The target is a DUF1090 domain-containing protein from Colwelliaceae.

Target sequence: MSNISNKFLTVPTMTLVGVLFFAWSTSAIASSSCTKLKGCEKKVCEIENQRIIANKHDNKPKVTRLTNALEKVKEQCTNDGLKAELIEDIAEAKTAVTEYEADLNKAVKQKDSDKIFKYKAKIKDKKRKIKQLQKKLSVLD

Starting nanobody, numbered sequentially along the chain: EVQLVESGGGLVQAGGSLRLSCVASGIGANLDGMAWYRQPPGNERDWVATIKGSRAYYADSVKGRFTVSRDNAKNTLYLQMNSLEPEDTATYYCWDRFNRIWGQGTLVTVSS

In silico complex, binder last:
Amino acid sequence: MSNISNKFLTVPTMTLVGVLFFAWSTSAIASSSCTKLKGCEKKVCEIENQRIIANKHDNKPKVTRLTNALEKVKEQCTNDGLKAELIEDIAEAKTAVTEYEADLNKAVKQKDSDKIFKYKAKIKDKKRKIKQLQKKLSVLD
Amino acid sequence: EVQLVESGGGLVQAGGSLRLSCVASGIGANLDGMAWYRQPPGNERDWVATIKGSRAYYADSVKGRFTVSRDNAKNTLYLQMNSLEPEDTATYYCWDRFNRIWGQGTLVTVSS
């Protein structure tokens, strides 16, 4: 009586193998890295990856902006334009660090521990972004 | 398509001042995020200043001497250049990073 029920429970385990193969097909779609590319081709790759991520999160306004940016890069990308974007982004990030450092100094004087944590984290993140942007700029030559 | 036209360049003595204008025209013209660049004779193009939102950003070499501003009603970006030095001699360009368009440039010559 109970042995027949146990035989039926063991048979369905063979069919679960197909579910594992389904998970592998999704990773085969997420393919190439942009790290081997340079200049304009790398920029196209990076914008396309950002568009894929924005689409996955249902961020339709960002998908539209990235689609427009991708079309412009494909038509008008030059080394001068890429350098200009990186230089301006670095300058913006450096200015943000200076402003956050001033805000941190105010928070320290006021003994506002929540703002101290906030601005220390913002400074750390911006400094990391500056280093990443400086690396991107250095490899365009 | 967007077009950018710079004007206001010329010859000026060291210590003098100039104001450059960049008029943006065409469908999709937007002054936000626009920048000034300069190209000294025989050199690469250098970033000068950017205006974005309510903020302005400057290269260290021009900070305190140059002011970027805009007039949205006239679709015009300005660069006020004070305390000019011979090293400021360059062709000055405006740049729209969104539309990826350069202007034609305006020459500024600062004599010692």

All structures and changes in binding described here were computed, not measured.

## Step 1: L31F and G33K

Both mutations fell in the nanobody's CDR1, where L31 had no lasting target contact and G33 grazed target E88. The variant was predicted to bind more tightly and became the parent sequence. Neither new side chain engaged the target steadily, so the benefit may have been indirect: binder R97 gained a salt bridge to target E88, although binder T50 lost its hydrogen bond there.

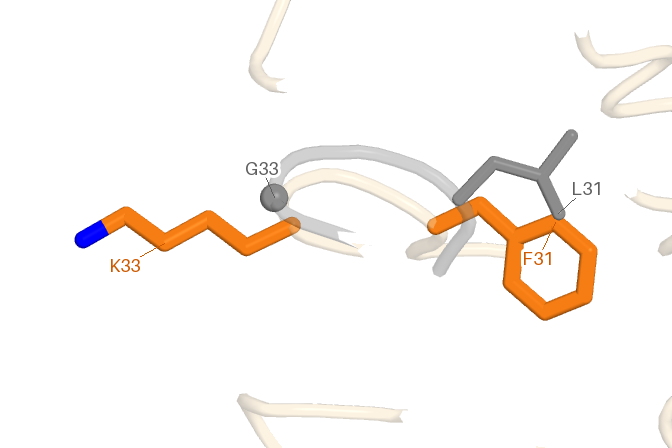
G33K and L31F, with old side chains gray and new ones orange; target residues, blue in other close-ups, are too distant to appear. Throughout, dashed lines are the polar contacts of just the one model drawn; some don't hold up in repeat predictions, and the text doesn't count them.

## Step 2: F31L, Y57F and R100Q

Binder F31 made no steady contact, Y57 in CDR2 lay against target E92 and T95, and R100 in CDR3 paired with target E85 but sat near the positive K43. The modelled interaction got stronger, and all three mutations were kept. F57 preserved the packing, while Q100 hydrogen-bonded to target K43 and rested against A69 and V73. Relief of charge repulsion plausibly helped, though it was not tested alone.

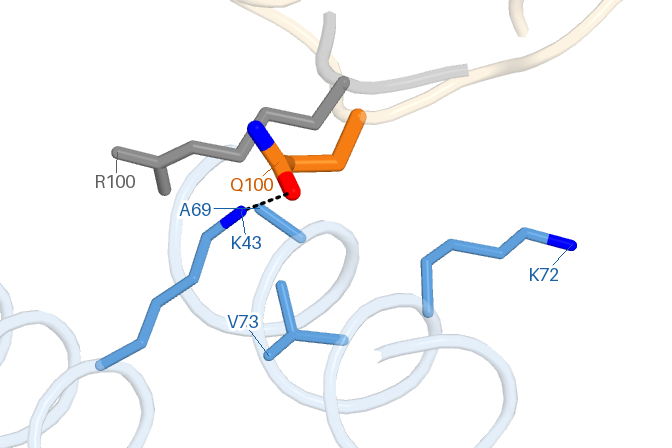
R100Q beside target K43, A69, K72 and V73.

## Step 3: T50R and N99M

In this parent sequence, T50 again hydrogen-bonded to target E88, and N99 brushed target R65 and A69. The pair was predicted to be strongly deleterious and was dropped. R50 formed a salt bridge with target E88, but the pose shifted and M99 found no steady partner. Arginine may have been too long here despite its complementary charge.

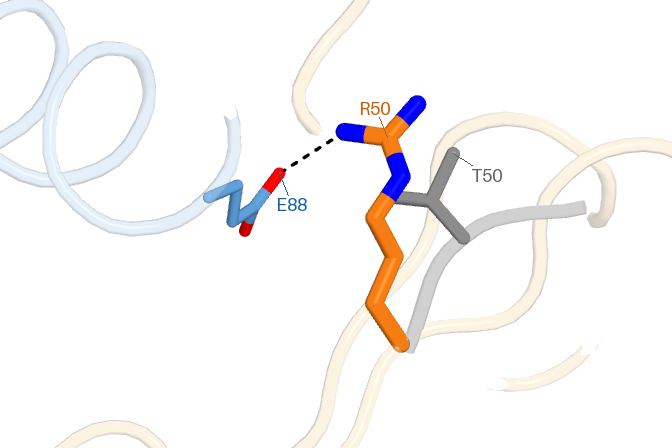
T50R beside target E88.

## Step 4: K52H, F57G and I101A

Binder K52 formed a salt bridge with target E92, F57 covered target E92 and T95, and I101 leaned on target K72. Predicted binding became much weaker, so the parent sequence stayed. H52 hydrogen-bonded to target E92, but G57 and A101 hardly reached the surface, suggesting that the shorter residues gave up too much packing.

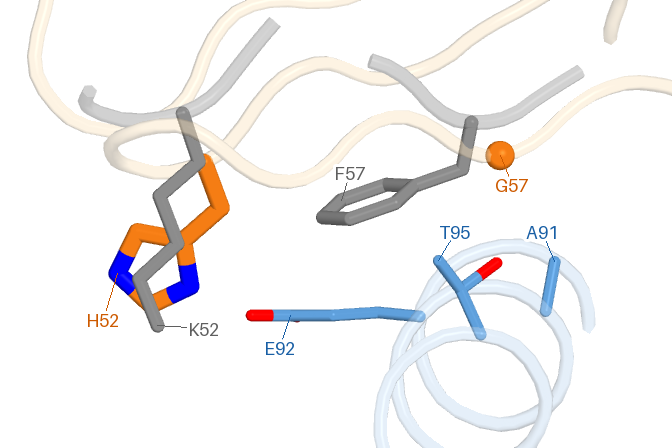
F57G and K52H with target A91, E92 and T95.

## Step 5: A35L and Q100S

Binder A35 just reached target E88, while Q100 contacted target K43, A69 and V73. This variant was predicted to bind far more weakly and was discarded. No reliable pose emerged, so any explanation is tentative: leucine may have crowded target E88, and serine may have fallen short of glutamine's partners.

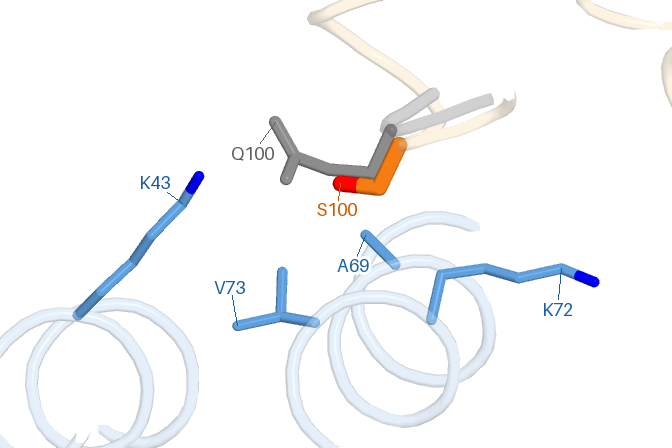
Q100S with target K43, A69, K72 and V73.

## Step 6: R55K and F98Y

Binder R55 paired with target E99, and F98 held target R65 through packing and a backbone hydrogen bond. The modelled interaction got weaker, and neither mutation was kept. The pose moved, leaving both new residues without stable contacts. Even conservative changes apparently upset the fit, perhaps through lysine's shorter reach or tyrosine's added hydroxyl.

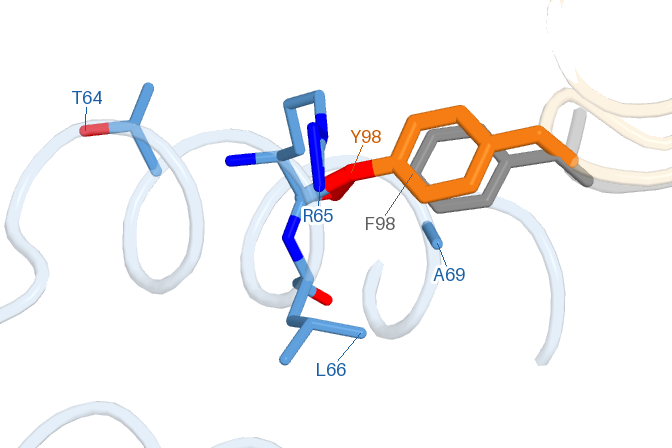
F98Y near target T64, R65, L66 and A69.

## Step 7: K33R, F57I and Q100R

Binder K33 by now paired with target E92, F57 lay on target E92 and T95, and Q100 hydrogen-bonded to target K43. The combination was predicted to be neutral, leaving the parent sequence unchanged. R33 bridged target D89 and E92, and I57 added packing against target A91. R100 regained target E85 but also its like-charged neighbour K43, so gains and losses may have cancelled.

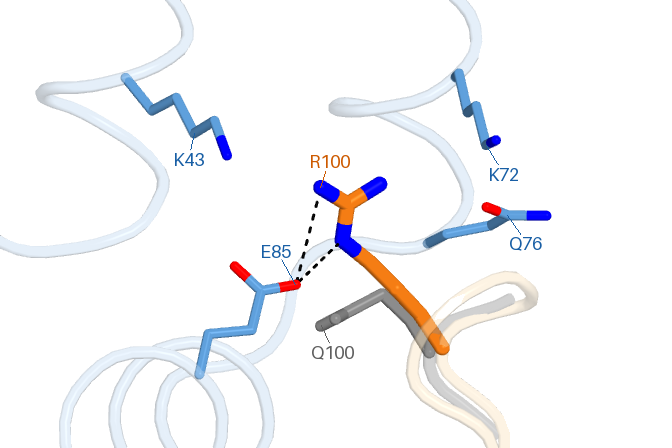
Q100R among target K43, K72, Q76 and E85.

## Step 8: L31F and N99E

Binder L31 had no steady partner, and N99 only skimmed target R65 and A69. The mutations were predicted to be beneficial and were carried forward. Binder E99 settled against target R65, where its negative charge should be welcome, though no salt bridge appeared. F31 still made no lasting contact, but an indirect contribution cannot be excluded.

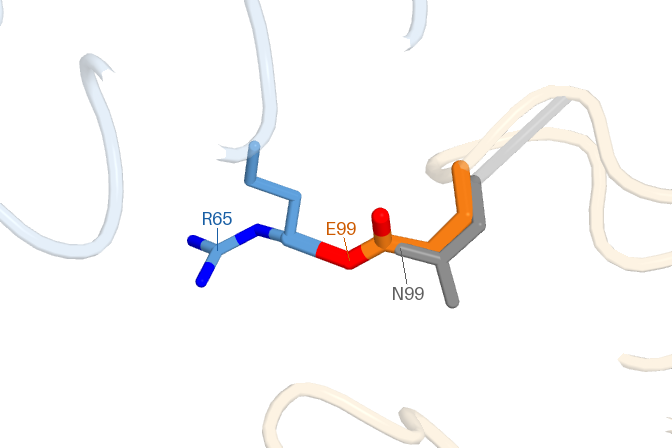
N99E beside target R65.

## Step 9: F57T, Y58I and E99F

Binder F57 rested on target E92 and T95, Y58 grazed target A91, and binder E99 met target R65. The modelled interaction weakened sharply, and the variant was set aside. T57 kept only target E92, I58 made no steady contact, and F99 made only glancing ones. Binder K52 also lost its salt bridge, so several losses probably added up.

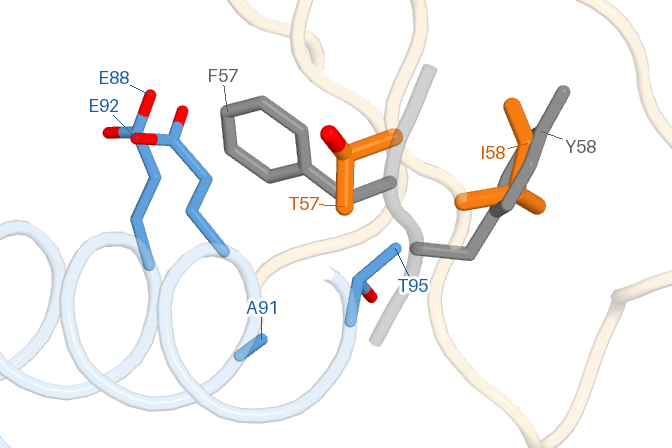
F57T and Y58I with target E88, A91, E92 and T95.

## Step 10: A35S and F57L

Binder A35 lightly touched target E88, while F57 sat against target E92 and T95. The variant was predicted to bind more weakly and was not retained. S35 gained a hydrogen bond to target E88 and L57 kept the same partners, so local contacts do not explain the result. A shift in pose, which took framework W47 off target E88, may have mattered.

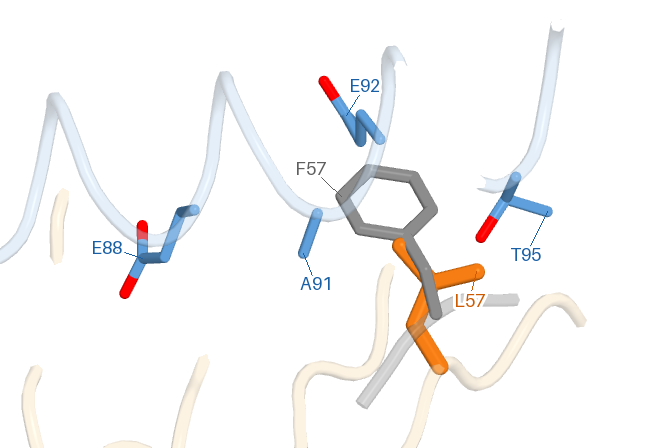
F57L with target E88, A91, E92 and T95.

## Step 11: K52N, A56K and F57T

Within CDR2, K52 paired with target E92, A56 had no steady contact, and F57 covered target E92 and T95. Predicted binding tightened, making this the new parent sequence. N52 hydrogen-bonded to target E92, T57 fitted against target A91 and E92, and K56 brushed target T95. Binder K33 also gained a salt bridge to target D89, and R55 lay along target T95 and A96. Smaller residues may have let the loop seat better, though F57T's appearance in step 9 suggests that its companions mattered.

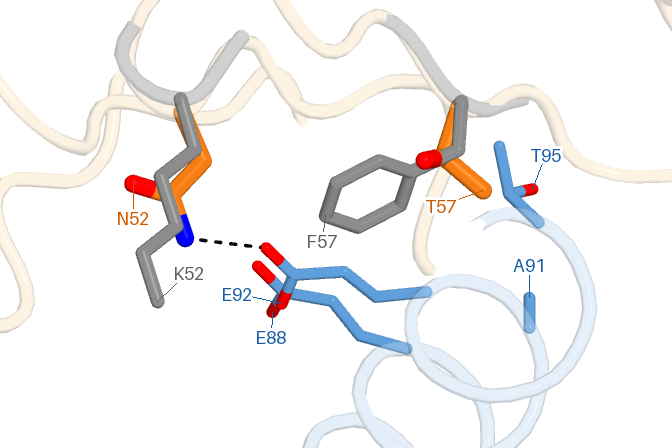
F57T and K52N with target E88, A91, E92 and T95.

## Step 12: N52Q, R97M and I101V

Binder N52 hydrogen-bonded to target E92, R97 bridged target E88 and D89, and I101 touched target K72. The set was predicted to be highly deleterious and was dropped. The binder could not be placed with confidence. Removing R97's charge from an acidic patch is a likely cause, but the other mutations could have contributed.

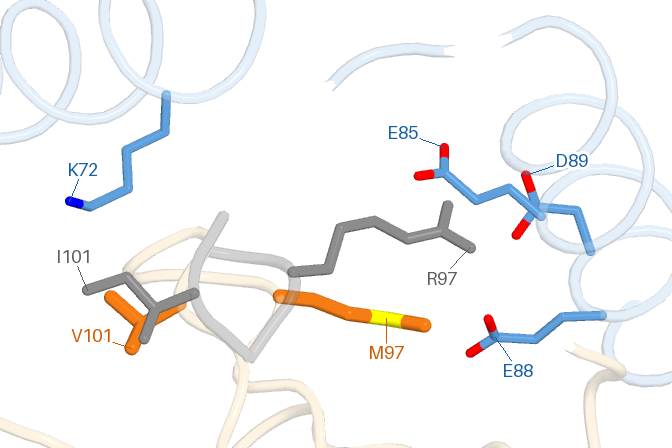
R97M and I101V with target K72, E85, E88 and D89.

## Step 13: A35G, N52Y and T57H

Binder A35 skimmed target E88, N52 bonded to target E92, and T57 lay against target A91 and E92. The modelled interaction got much weaker, and the parent sequence stood. H57 hydrogen-bonded to target T95, but G35 lost contact, Y52 scarcely met target E92, and the pose shifted. The bulkier rings may have unseated CDR2.

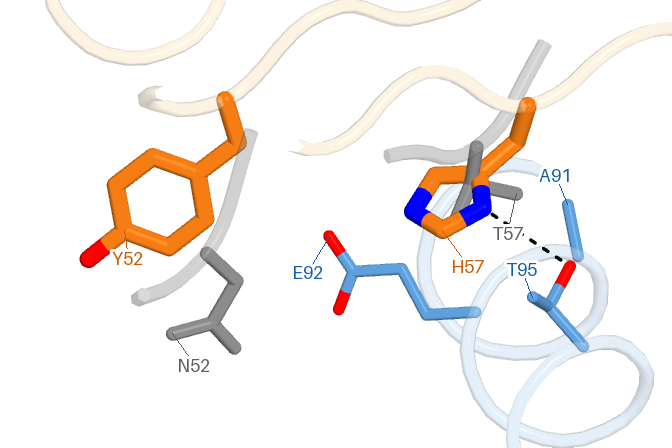
T57H and N52Y with target A91, E92 and T95.

## Step 14: R55F, F98L and Q100S

Binder R55 ran along target T95 and A96 to pair with target E99, F98 held target R65, and Q100 bonded to target K43. Far weaker binding was predicted, and the mutations were discarded. Without a dependable pose, losing polar contacts at both ends of the interface is only a plausible explanation.

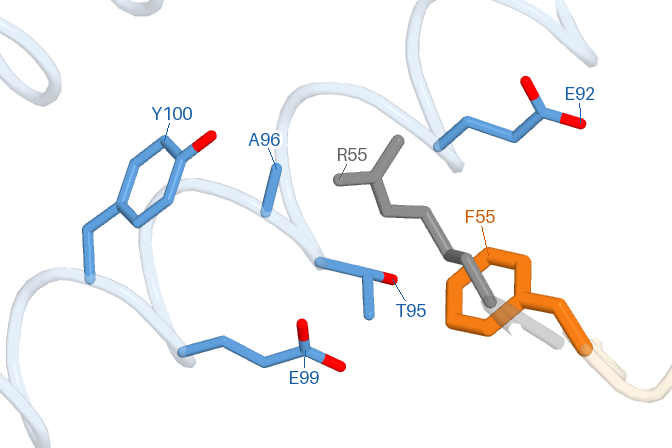
R55F with target E92, T95, A96, E99 and Y100.

## Step 15: T50L and I101M

Binder T50 hydrogen-bonded to target E88, and I101 rested on target K72. The pair was predicted to be very deleterious and was not kept. The pose was uncertain, but leucine cannot replace threonine's hydrogen bond and, like arginine earlier, may have been too large.

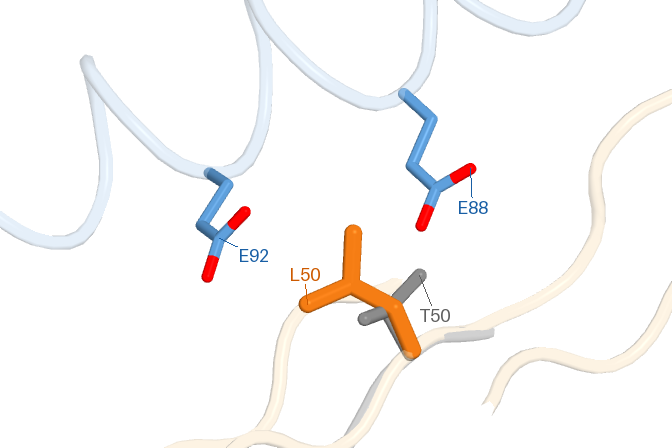
T50L near target E88 and E92.

## Step 16: R55N, R97S and F98M

Binder R55 paired with target E99, R97 with target E88 and D89, and F98 lay against target R65. The modelled interaction weakened greatly, so the parent sequence remained. No trustworthy pose was found, possibly because both arginines facing the acidic helix were gone.

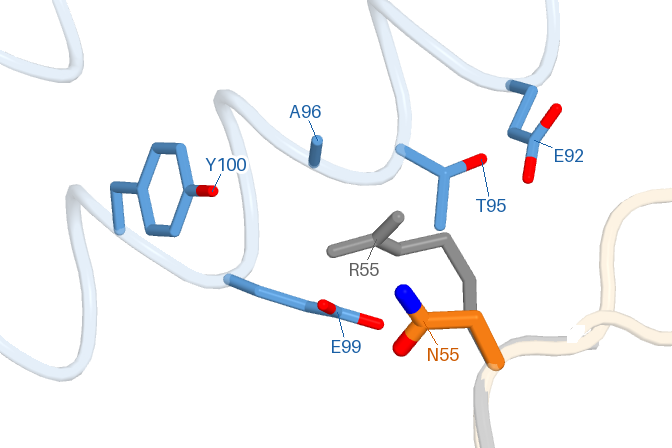
R55N with target E92, T95, A96, E99 and Y100.

## Step 17: N52S and F98H

Binder N52 bonded to target E92, while F98 used its backbone to bond to target R65. The variant was predicted to bind much more weakly and was dropped. S52 only grazed target E92, whereas H98 still packed against and hydrogen-bonded to target R65. Serine's short reach is therefore a suspect, though histidine may also have been a poor substitute for phenylalanine.

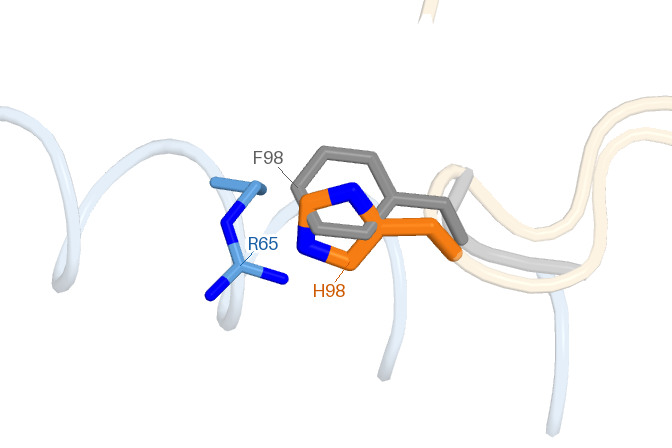
F98H beside target R65.

## Step 18: T57H, W95R and I101D

Binder T57 met target A91 and E92, W95 brushed target E85 and E88, and I101 leaned on target K72. Predicted binding fell steeply, and the mutations were rejected. No reliable pose showed whether the new charges found partners. They looked complementary, but the nonpolar bulk they replaced may have mattered more.

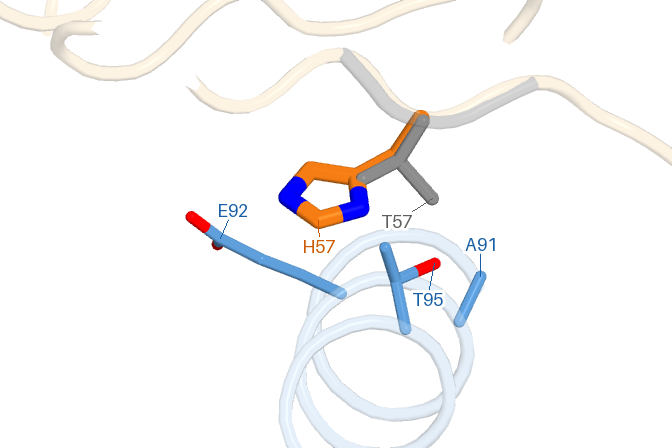
T57H with target A91, E92 and T95.

## What this target wants

The best design came from step 11 and was predicted to bind far more tightly than the start, with a confidently modelled interface. It carried L31F, G33K, K52N, A56K, Y57T, N99E and R100Q.

Final sequence: EVQLVESGGGLVQAGGSLRLSCVASGIGANFDKMAWYRQPPGNERDWVATINGSRKTYADSVKGRFTVSRDNAKNTLYLQMNSLEPEDTATYYCWDRFEQIWGQGTLVTVSS

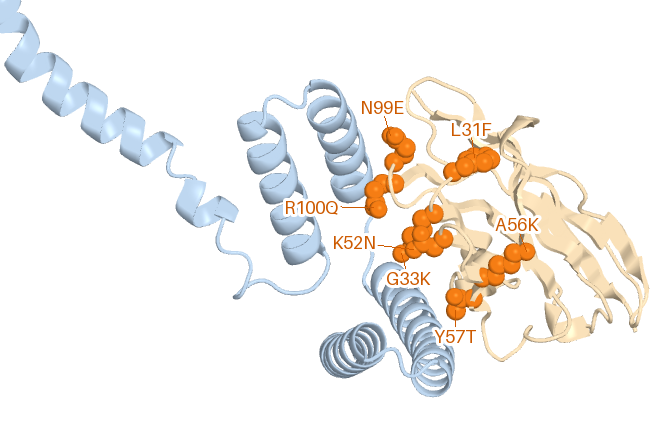
The final complex, with the target pale blue, the binder pale orange and side chains that differ from the start as orange spheres.

The predictions favor positive side chains along the target's acidic helix: binder K33 at target D89 and E92, R97 at target E88 and D89, and R55 at target E99. Between them, they favor compact polar residues, with binder T50 and N52 hydrogen-bonding to target E88 and E92. Framework Y37 and W47 supply aromatic packing around target E88, and binder position 57 can pack through threonine or phenylalanine, depending on its neighbours.

The target's basic patch calls for different chemistry in CDR3: F98 and E99 against target R65, neutral Q100 beside target K43, and nonpolar I101 on target K72. The predictions argue against removing binder R55 or R97, replacing A35 or F98, enlarging T50, or trimming Q100 and I101. Because the mutations always came in groups, these preferences remain inferences, and a new salt bridge or hydrogen bond did not by itself ensure tighter predicted binding.